Student: The target is the enamine deaminase RidA from Hyphomicrobiales: MPGIKGTGIAAAFSDAVRVDHADHFVLYISGKLATDEDGNIVGRTMAEQAERALQNIKEILEQQGAGMQHIVRTLIFVTQIDAQSLREIHEVRARFFKDGRFPASTLVRTSQLVRDGGLIEIEAEAVVPR

The starting minibinder is: MDMMIAQFVKEGVFVDLIRFDDGSFLVFALKPDGTIKPSEYYPKDEARARRIFDAIAENVENDNGDFDPES

Predicted starting complex, target first:
Amino acid sequence: MPGIKGTGIAAAFSDAVRVDHADHFVLYISGKLATDEDGNIVGRTMAEQAERALQNIKEILEQQGAGMQHIVRTLIFVTQIDAQSLREIHEVRARFFKDGRFPASTLVRTSQLVRDGGLIEIEAEAVVPR
Amino acid sequence: MDMMIAQFVKEGVFVDLIRFDDGSFLVFALKPDGTIKPSEYYPKDEARARRIFDAIAENVENDNGDFDPES
Repeated sequence: MPGIKGTGIAAAFSDAVRVDHADHFVLYISGKLATDEDGNIVGRTMAEQAERALQNIKEILEQQGAGMQHIVRTLIFVTQIDAQSLREIHEVRARFFKDGRFPASTLVRTSQLVRDGGLIEIEAEAVVPR
Repeated sequence: MDMMIAQFVKEGVFVDLIRFDDGSFLVFALKPDGTIKPSEYYPKDEARARRIFDAIAENVENDNGDFDPES
């Protein structure tokens, strides 16, 4: 079956939805917090949580044969925007994305996230050639 | 809502324009070596904040190491 054209969402509450096209597929990755296998927040700083959230996204991509280089857009929700938090976020992002291959990003502040102690949540979209 | 309203990124250099709920703005820049231009807050002066952002981004795009948009 060559692809599910935007109507083949099998699990809307899962880690990601895959939509197949003729020569690529798109992954819509749900917002990831810095959670461990039990759903508990790991890390105390913005940097530590950003790293874990991106690592969680990376693992989802790898399960689909994709990588961080395939991410084209991120939506980033944070509990604080200031010079310190921006530095922490960008230093972590620089380790996960190569030069010139940063996804288009939206960054917004929210008062709280769904998990106690969560500082950052990241949604991602990836386009993967076949 | 506090949010990033513009960003320029090249070769690990980040330049952000942030708008805060109180109407102030932040222009933030970070180089790959960790060097940060001191953040400047622009109370209720979006036009100046945008001009500073554009100047820094242009300097980064042209591979100019100078983050001072007014030089």

All structures and binding outcomes here are computed predictions rather than measurements.

The binder's Asp16, on strand 2, lies against the target's His90 and hydrogen-bonds to it. What is the predicted verdict on D16L: tighter, looser or the same?

Tutor: Much looser, and the model cannot place the binder reliably. Leucine is similar in size, but its side chain cannot hydrogen-bond, so His90 probably needs a polar partner here. The starting design remains the incumbent.

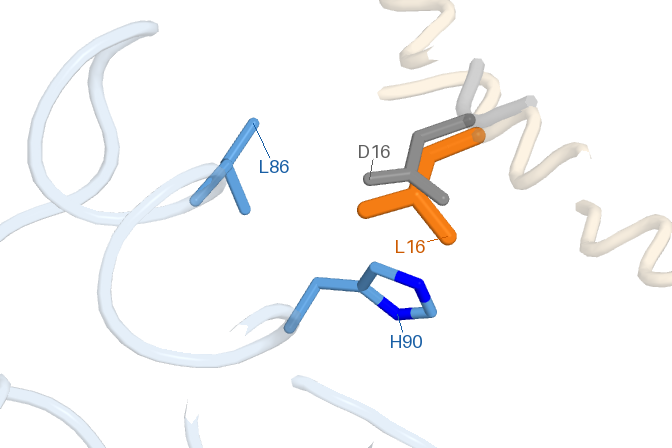
D16L beside the target's Leu86 and His90, with the old side chain gray, the new one orange and target residues blue. Dashes in these pictures mark polar contacts in a single prediction; a bond that most other predictions lack is treated as absent in the text.

Student: On the binder, Gln7 of strand 1 grazes the target's His90, Arg93 and Ser105, while Phe14 of strand 2 rests on the target's His90 and Phe102. Is Q7D/F14I predicted to outperform the incumbent?

Tutor: No, it falls far short, with no dependable binding arrangement. Losing an aromatic ring that meets two target rings is a plausible cause, but the changes come together and either could contribute.

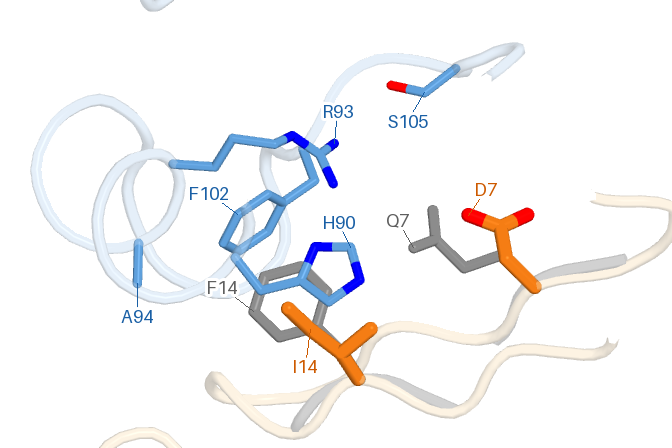
Q7D/F14I overlaid on the earlier design's position, with the target's His90, Arg93, Ala94, Phe102 and Ser105.

Student: Ile36, in a binder loop, leans on the target's Arg87. In the model, does I36Y tighten or loosen the complex?

Tutor: Neither; modelled binding is about the same. Tyrosine also leans on Arg87, and its ring and hydroxyl apparently add little. The incumbent keeps Ile36.

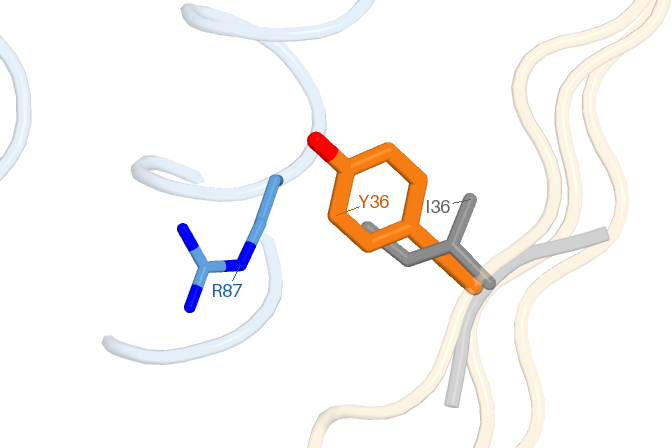
I36Y beside the target's Arg87.

Student: The binder's Asn64 sits in a loop with no lasting target contact. What is the verdict on N64D?

Tutor: Tighter, by prediction, so this design becomes the incumbent. Asp64 makes no lasting contact either. Elsewhere, the binder's Pro32 now meets the target's Glu91 and Ala94, while the binder's Phe28 loses contact with the target's His90. The effect may be indirect; the contacts do not explain how it arises.

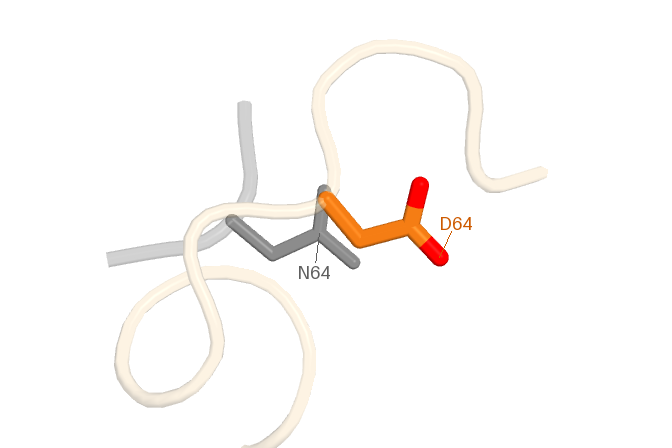
N64D, with no target residue near enough to draw.

Student: Pro38, in a binder loop, only brushes the target's Arg87. Is P38A expected to bind better than the incumbent?

Tutor: No, far worse, and the binder's placement becomes uncertain. Proline restricts the backbone, so it may hold this loop in a useful shape despite making so little contact.

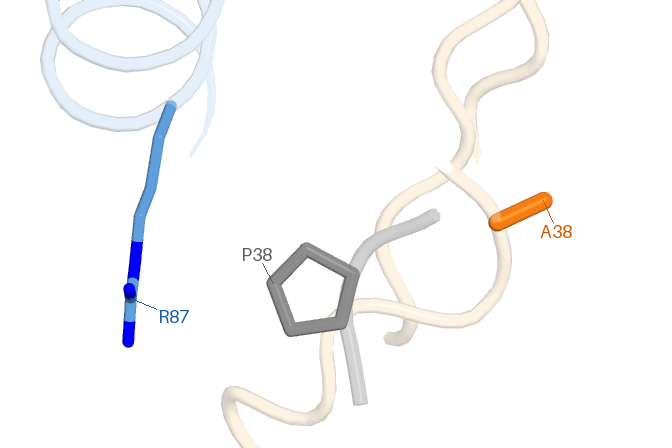
P38A overlaid on the earlier design's position, with the target's Arg87.

Student: The binder's loop residue Pro32 touches Glu91 and Ala94 on a target helix. Does P32V tighten or loosen the modelled complex?

Tutor: It tightens it, and the change is carried forward. Val32 keeps both contacts and also reaches the target's His90. Its branched, nonpolar side chain probably fits the helix surface more closely.

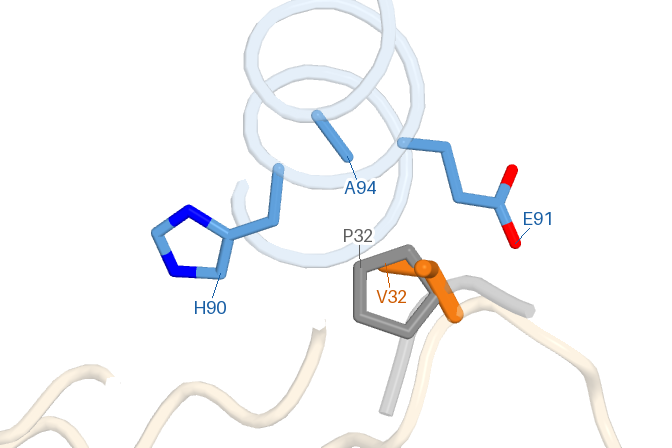
P32V with the target's His90, Glu91 and Ala94.

Student: Asp2, in a binder loop, lies against the target's Arg109, forming a backbone hydrogen bond and a salt bridge. The binder's Glu40, on strand 4, touches the target's Ala83. Is D2I/E40I tighter, looser or the same?

Tutor: Much looser in the prediction, which yields no trustworthy complex. Isoleucine cannot form the salt bridge, which may matter, but two carboxylates disappear at once and neither can take the blame alone.

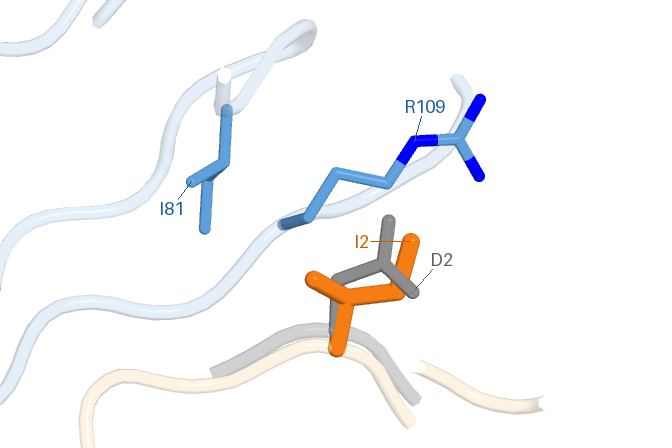
D2I with the target's Ile81 and Arg109.

Student: Met4, on the binder's strand 1, rests against Leu107 on a target strand, and their backbones hydrogen-bond. Does M4I outperform the incumbent in predicted binding?

Tutor: No, it underperforms by a wide margin. Ile4 retains both interactions, so the contacts do not explain the drop. Possibly a side chain that branches next to the backbone fits less comfortably than flexible methionine.

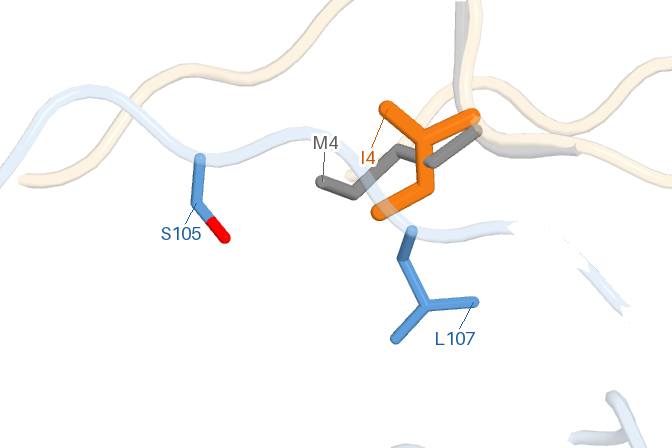
M4I with the target's Ser105 and Leu107.

Student: D2W/P38D replaces the binder's Asp2, paired with the target's Arg109, and the binder's Pro38, which skims the target's Arg87. Does the modelled complex tighten or loosen?

Tutor: It loosens greatly. Trp2 contacts the target's Ile81 and Arg109 but lacks the earlier salt bridge and backbone hydrogen bond, while Asp38 gains a salt bridge to Arg87. The binder's Met3, Ile18 and Val32 also lose the target's Val108, Leu86 and Glu91, respectively. Either change may disturb the overall fit more than the new contacts can repay.

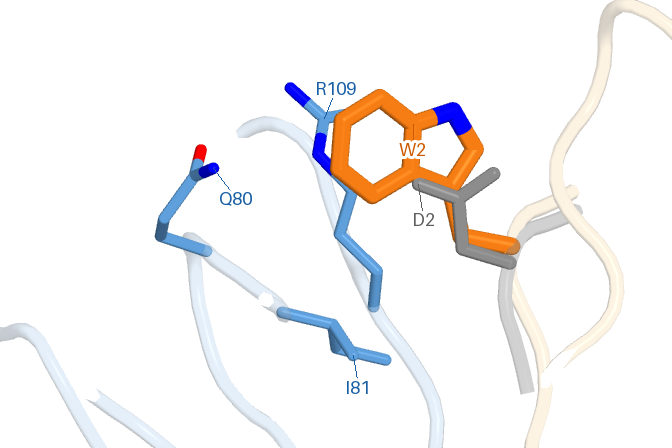
D2W with the target's Gln80, Ile81 and Arg109.

Student: On the binder's strand 1, Gln7 hardly reaches the target's His90, Arg93 and Ser105, and Val9 sits against the target's Phe102. What is the verdict on Q7E/V9I?

Tutor: Predicted binding is tighter, making this the incumbent. Glu7 forms a salt bridge with Arg93, and Ile9 stays against Phe102. The binder's Glu11 also gains a backbone hydrogen bond to the target's Asp99, although their negative charges come close. The new charge pair is a likely contributor, but the larger side chain at position 9 may help too.

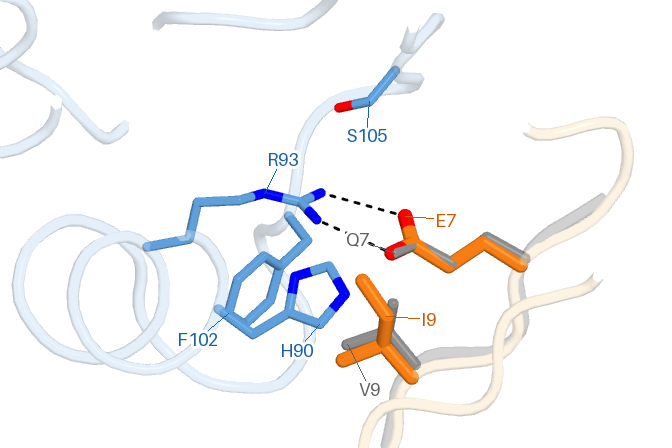
Q7E/V9I with the target's His90, Arg93, Phe102 and Ser105.

Student: Phe20, on the binder's strand 2, presses on the target's Ile81. Is F20W predicted to beat the incumbent?

Tutor: No, it does far worse. Trp20 makes only glancing contact with the target's Ile81 and Asp82. The bulkier ring probably cannot settle where phenylalanine does, weakening a hydrophobic contact.

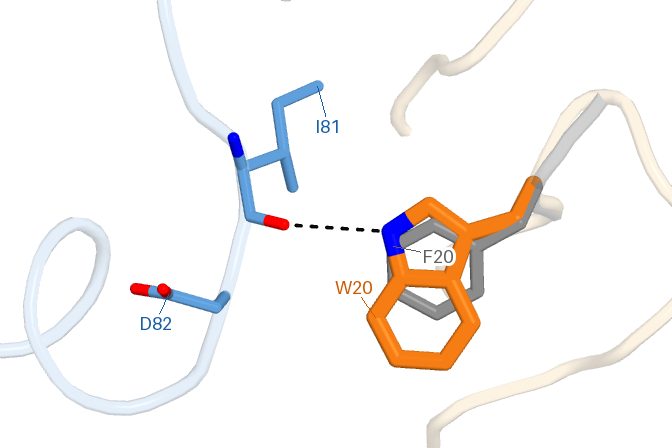
F20W with the target's Ile81 and Asp82.

Student: The binder's Glu7 pairs with the target's Arg93, and the binder's loop residue Glu11 touches and hydrogen-bonds to the target's Asp99. In the model, does E7Q/E11D tighten or loosen the complex?

Tutor: It loosens it. Gln7 merely grazes the target's His90, Arg93 and Ser105, and the shorter Asp11 holds no consistent contact. Losing the salt bridge, the loop contact or both could account for this.

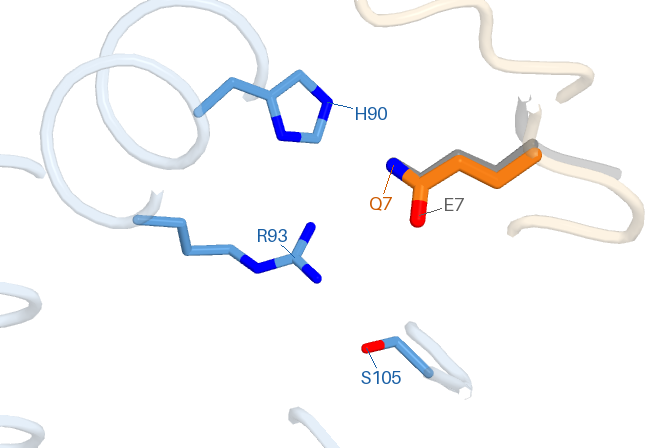
E7Q with the target's His90, Arg93 and Ser105.

Student: The binder's Phe14 now nestles against the target's His90, Ala94 and Phe102. Is predicted binding with F14S tighter, looser or the same?

Tutor: Much looser. Ser14 keeps only His90. The binder's Glu11 also loses its hydrogen bond to the target's Asp99, and the binder's Val32 parts from the target's Glu91. Small, polar serine probably leaves a hydrophobic patch uncovered and nearby contacts unsupported.

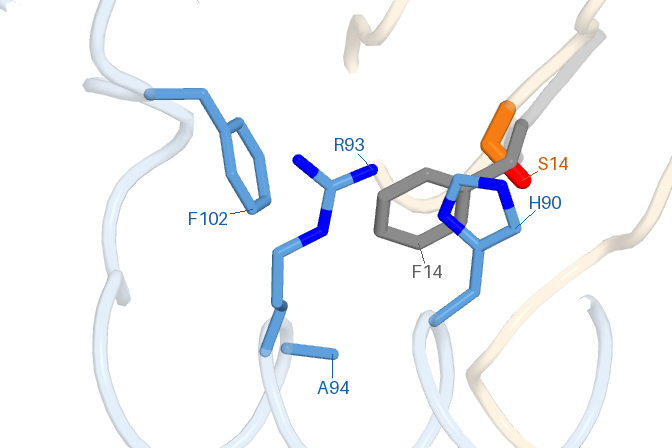
F14S with the target's His90, Arg93, Ala94 and Phe102.

Student: The binder's Glu40 rests on the target's Ala83. Is E40N expected to outperform the incumbent?

Tutor: No, it underperforms. Asn40 scarcely reaches Ala83. It is both shorter and uncharged, and either difference could matter.

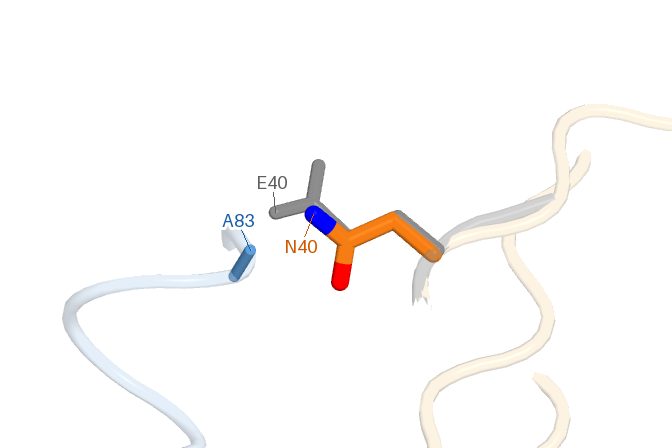
E40N beside the target's Ala83.

Student: E40M replaces that same glutamate against the target's Ala83. Does it tighten or loosen the modelled complex?

Tutor: It loosens it. Met40 still rests on Ala83, so reach alone seems insufficient. Asparagine and methionine both remove the negative charge, which suggests that it helps, although Glu40 shows no salt bridge to the target.

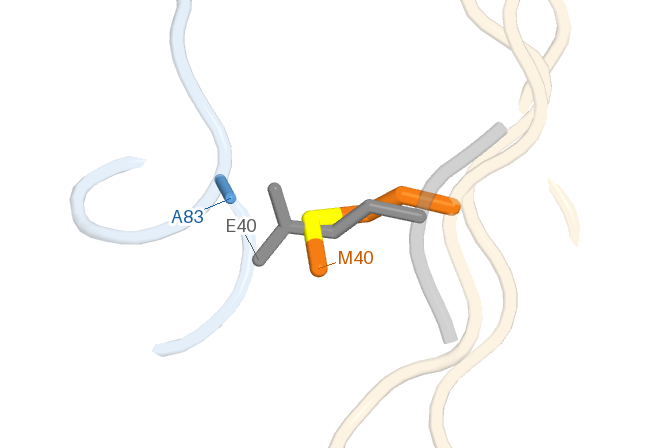
E40M beside the target's Ala83.

Student: The binder's Glu7 has its salt bridge to the target's Arg93. What is the verdict on E7A?

Tutor: Looser, as computed. Ala7 has no stable target contact, and the binder's Glu11 loses its hydrogen bond to the target's Asp99. Because only position 7 changes, this supports a contribution from glutamate itself, probably through the salt bridge.

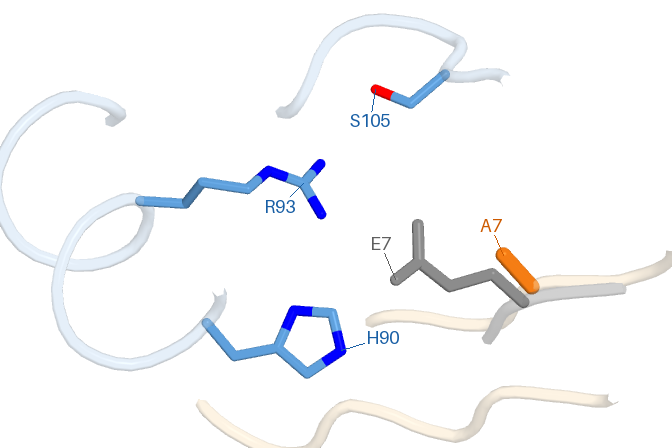
E7A with the target's His90, Arg93 and Ser105.

Student: Which design is best overall?

Tutor: The one carrying Q7E/V9I/P32V/N64D. It is predicted to bind far better than the start, with a confidently modelled interface: MDMMIAEFIKEGVFVDLIRFDDGSFLVFALKVDGTIKPSEYYPKDEARARRIFDAIAENVENDDGDFDPES

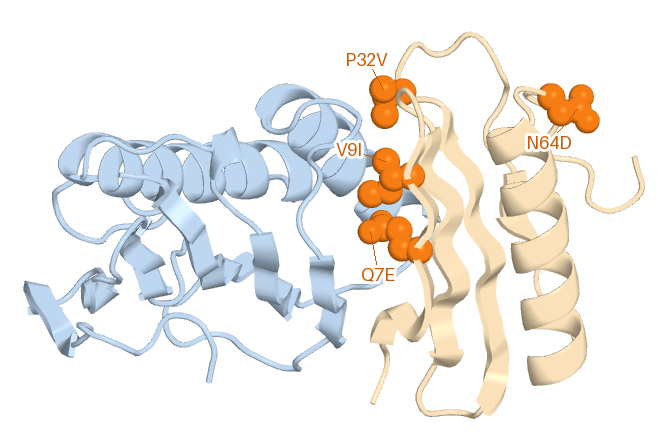
The whole final complex, with the target pale blue, the binder pale orange and the side chains changed by Q7E/V9I/P32V/N64D as orange spheres.

Student: What does this target want from a binder?

Tutor: The predictions favor a binder whose first residues pair backbone to backbone with the target's Leu107 and Arg109, with aspartate at binder position 2 and methionine at 4. They favor acidic partners for the target's helix: Asp16 for its His90 and Glu7 for its Arg93.

Nonpolar contacts surround these. The binder's Phe14 covers the target's His90, Ala94 and Phe102, its Phe20 meets the target's Ile81, and its Val32 meets the target's Glu91 and Ala94. The binder's Ile9, Ile18, Phe28 and Leu30 add packing, though none is tested alone. Its Pro38, Glu40 and Asp64 are also preferred, for reasons the contacts do not settle.

The predictions argue against removing those acidic groups, shrinking Phe14, enlarging Phe20, putting isoleucine at position 4, or treating Pro38 as dispensable because it makes little contact.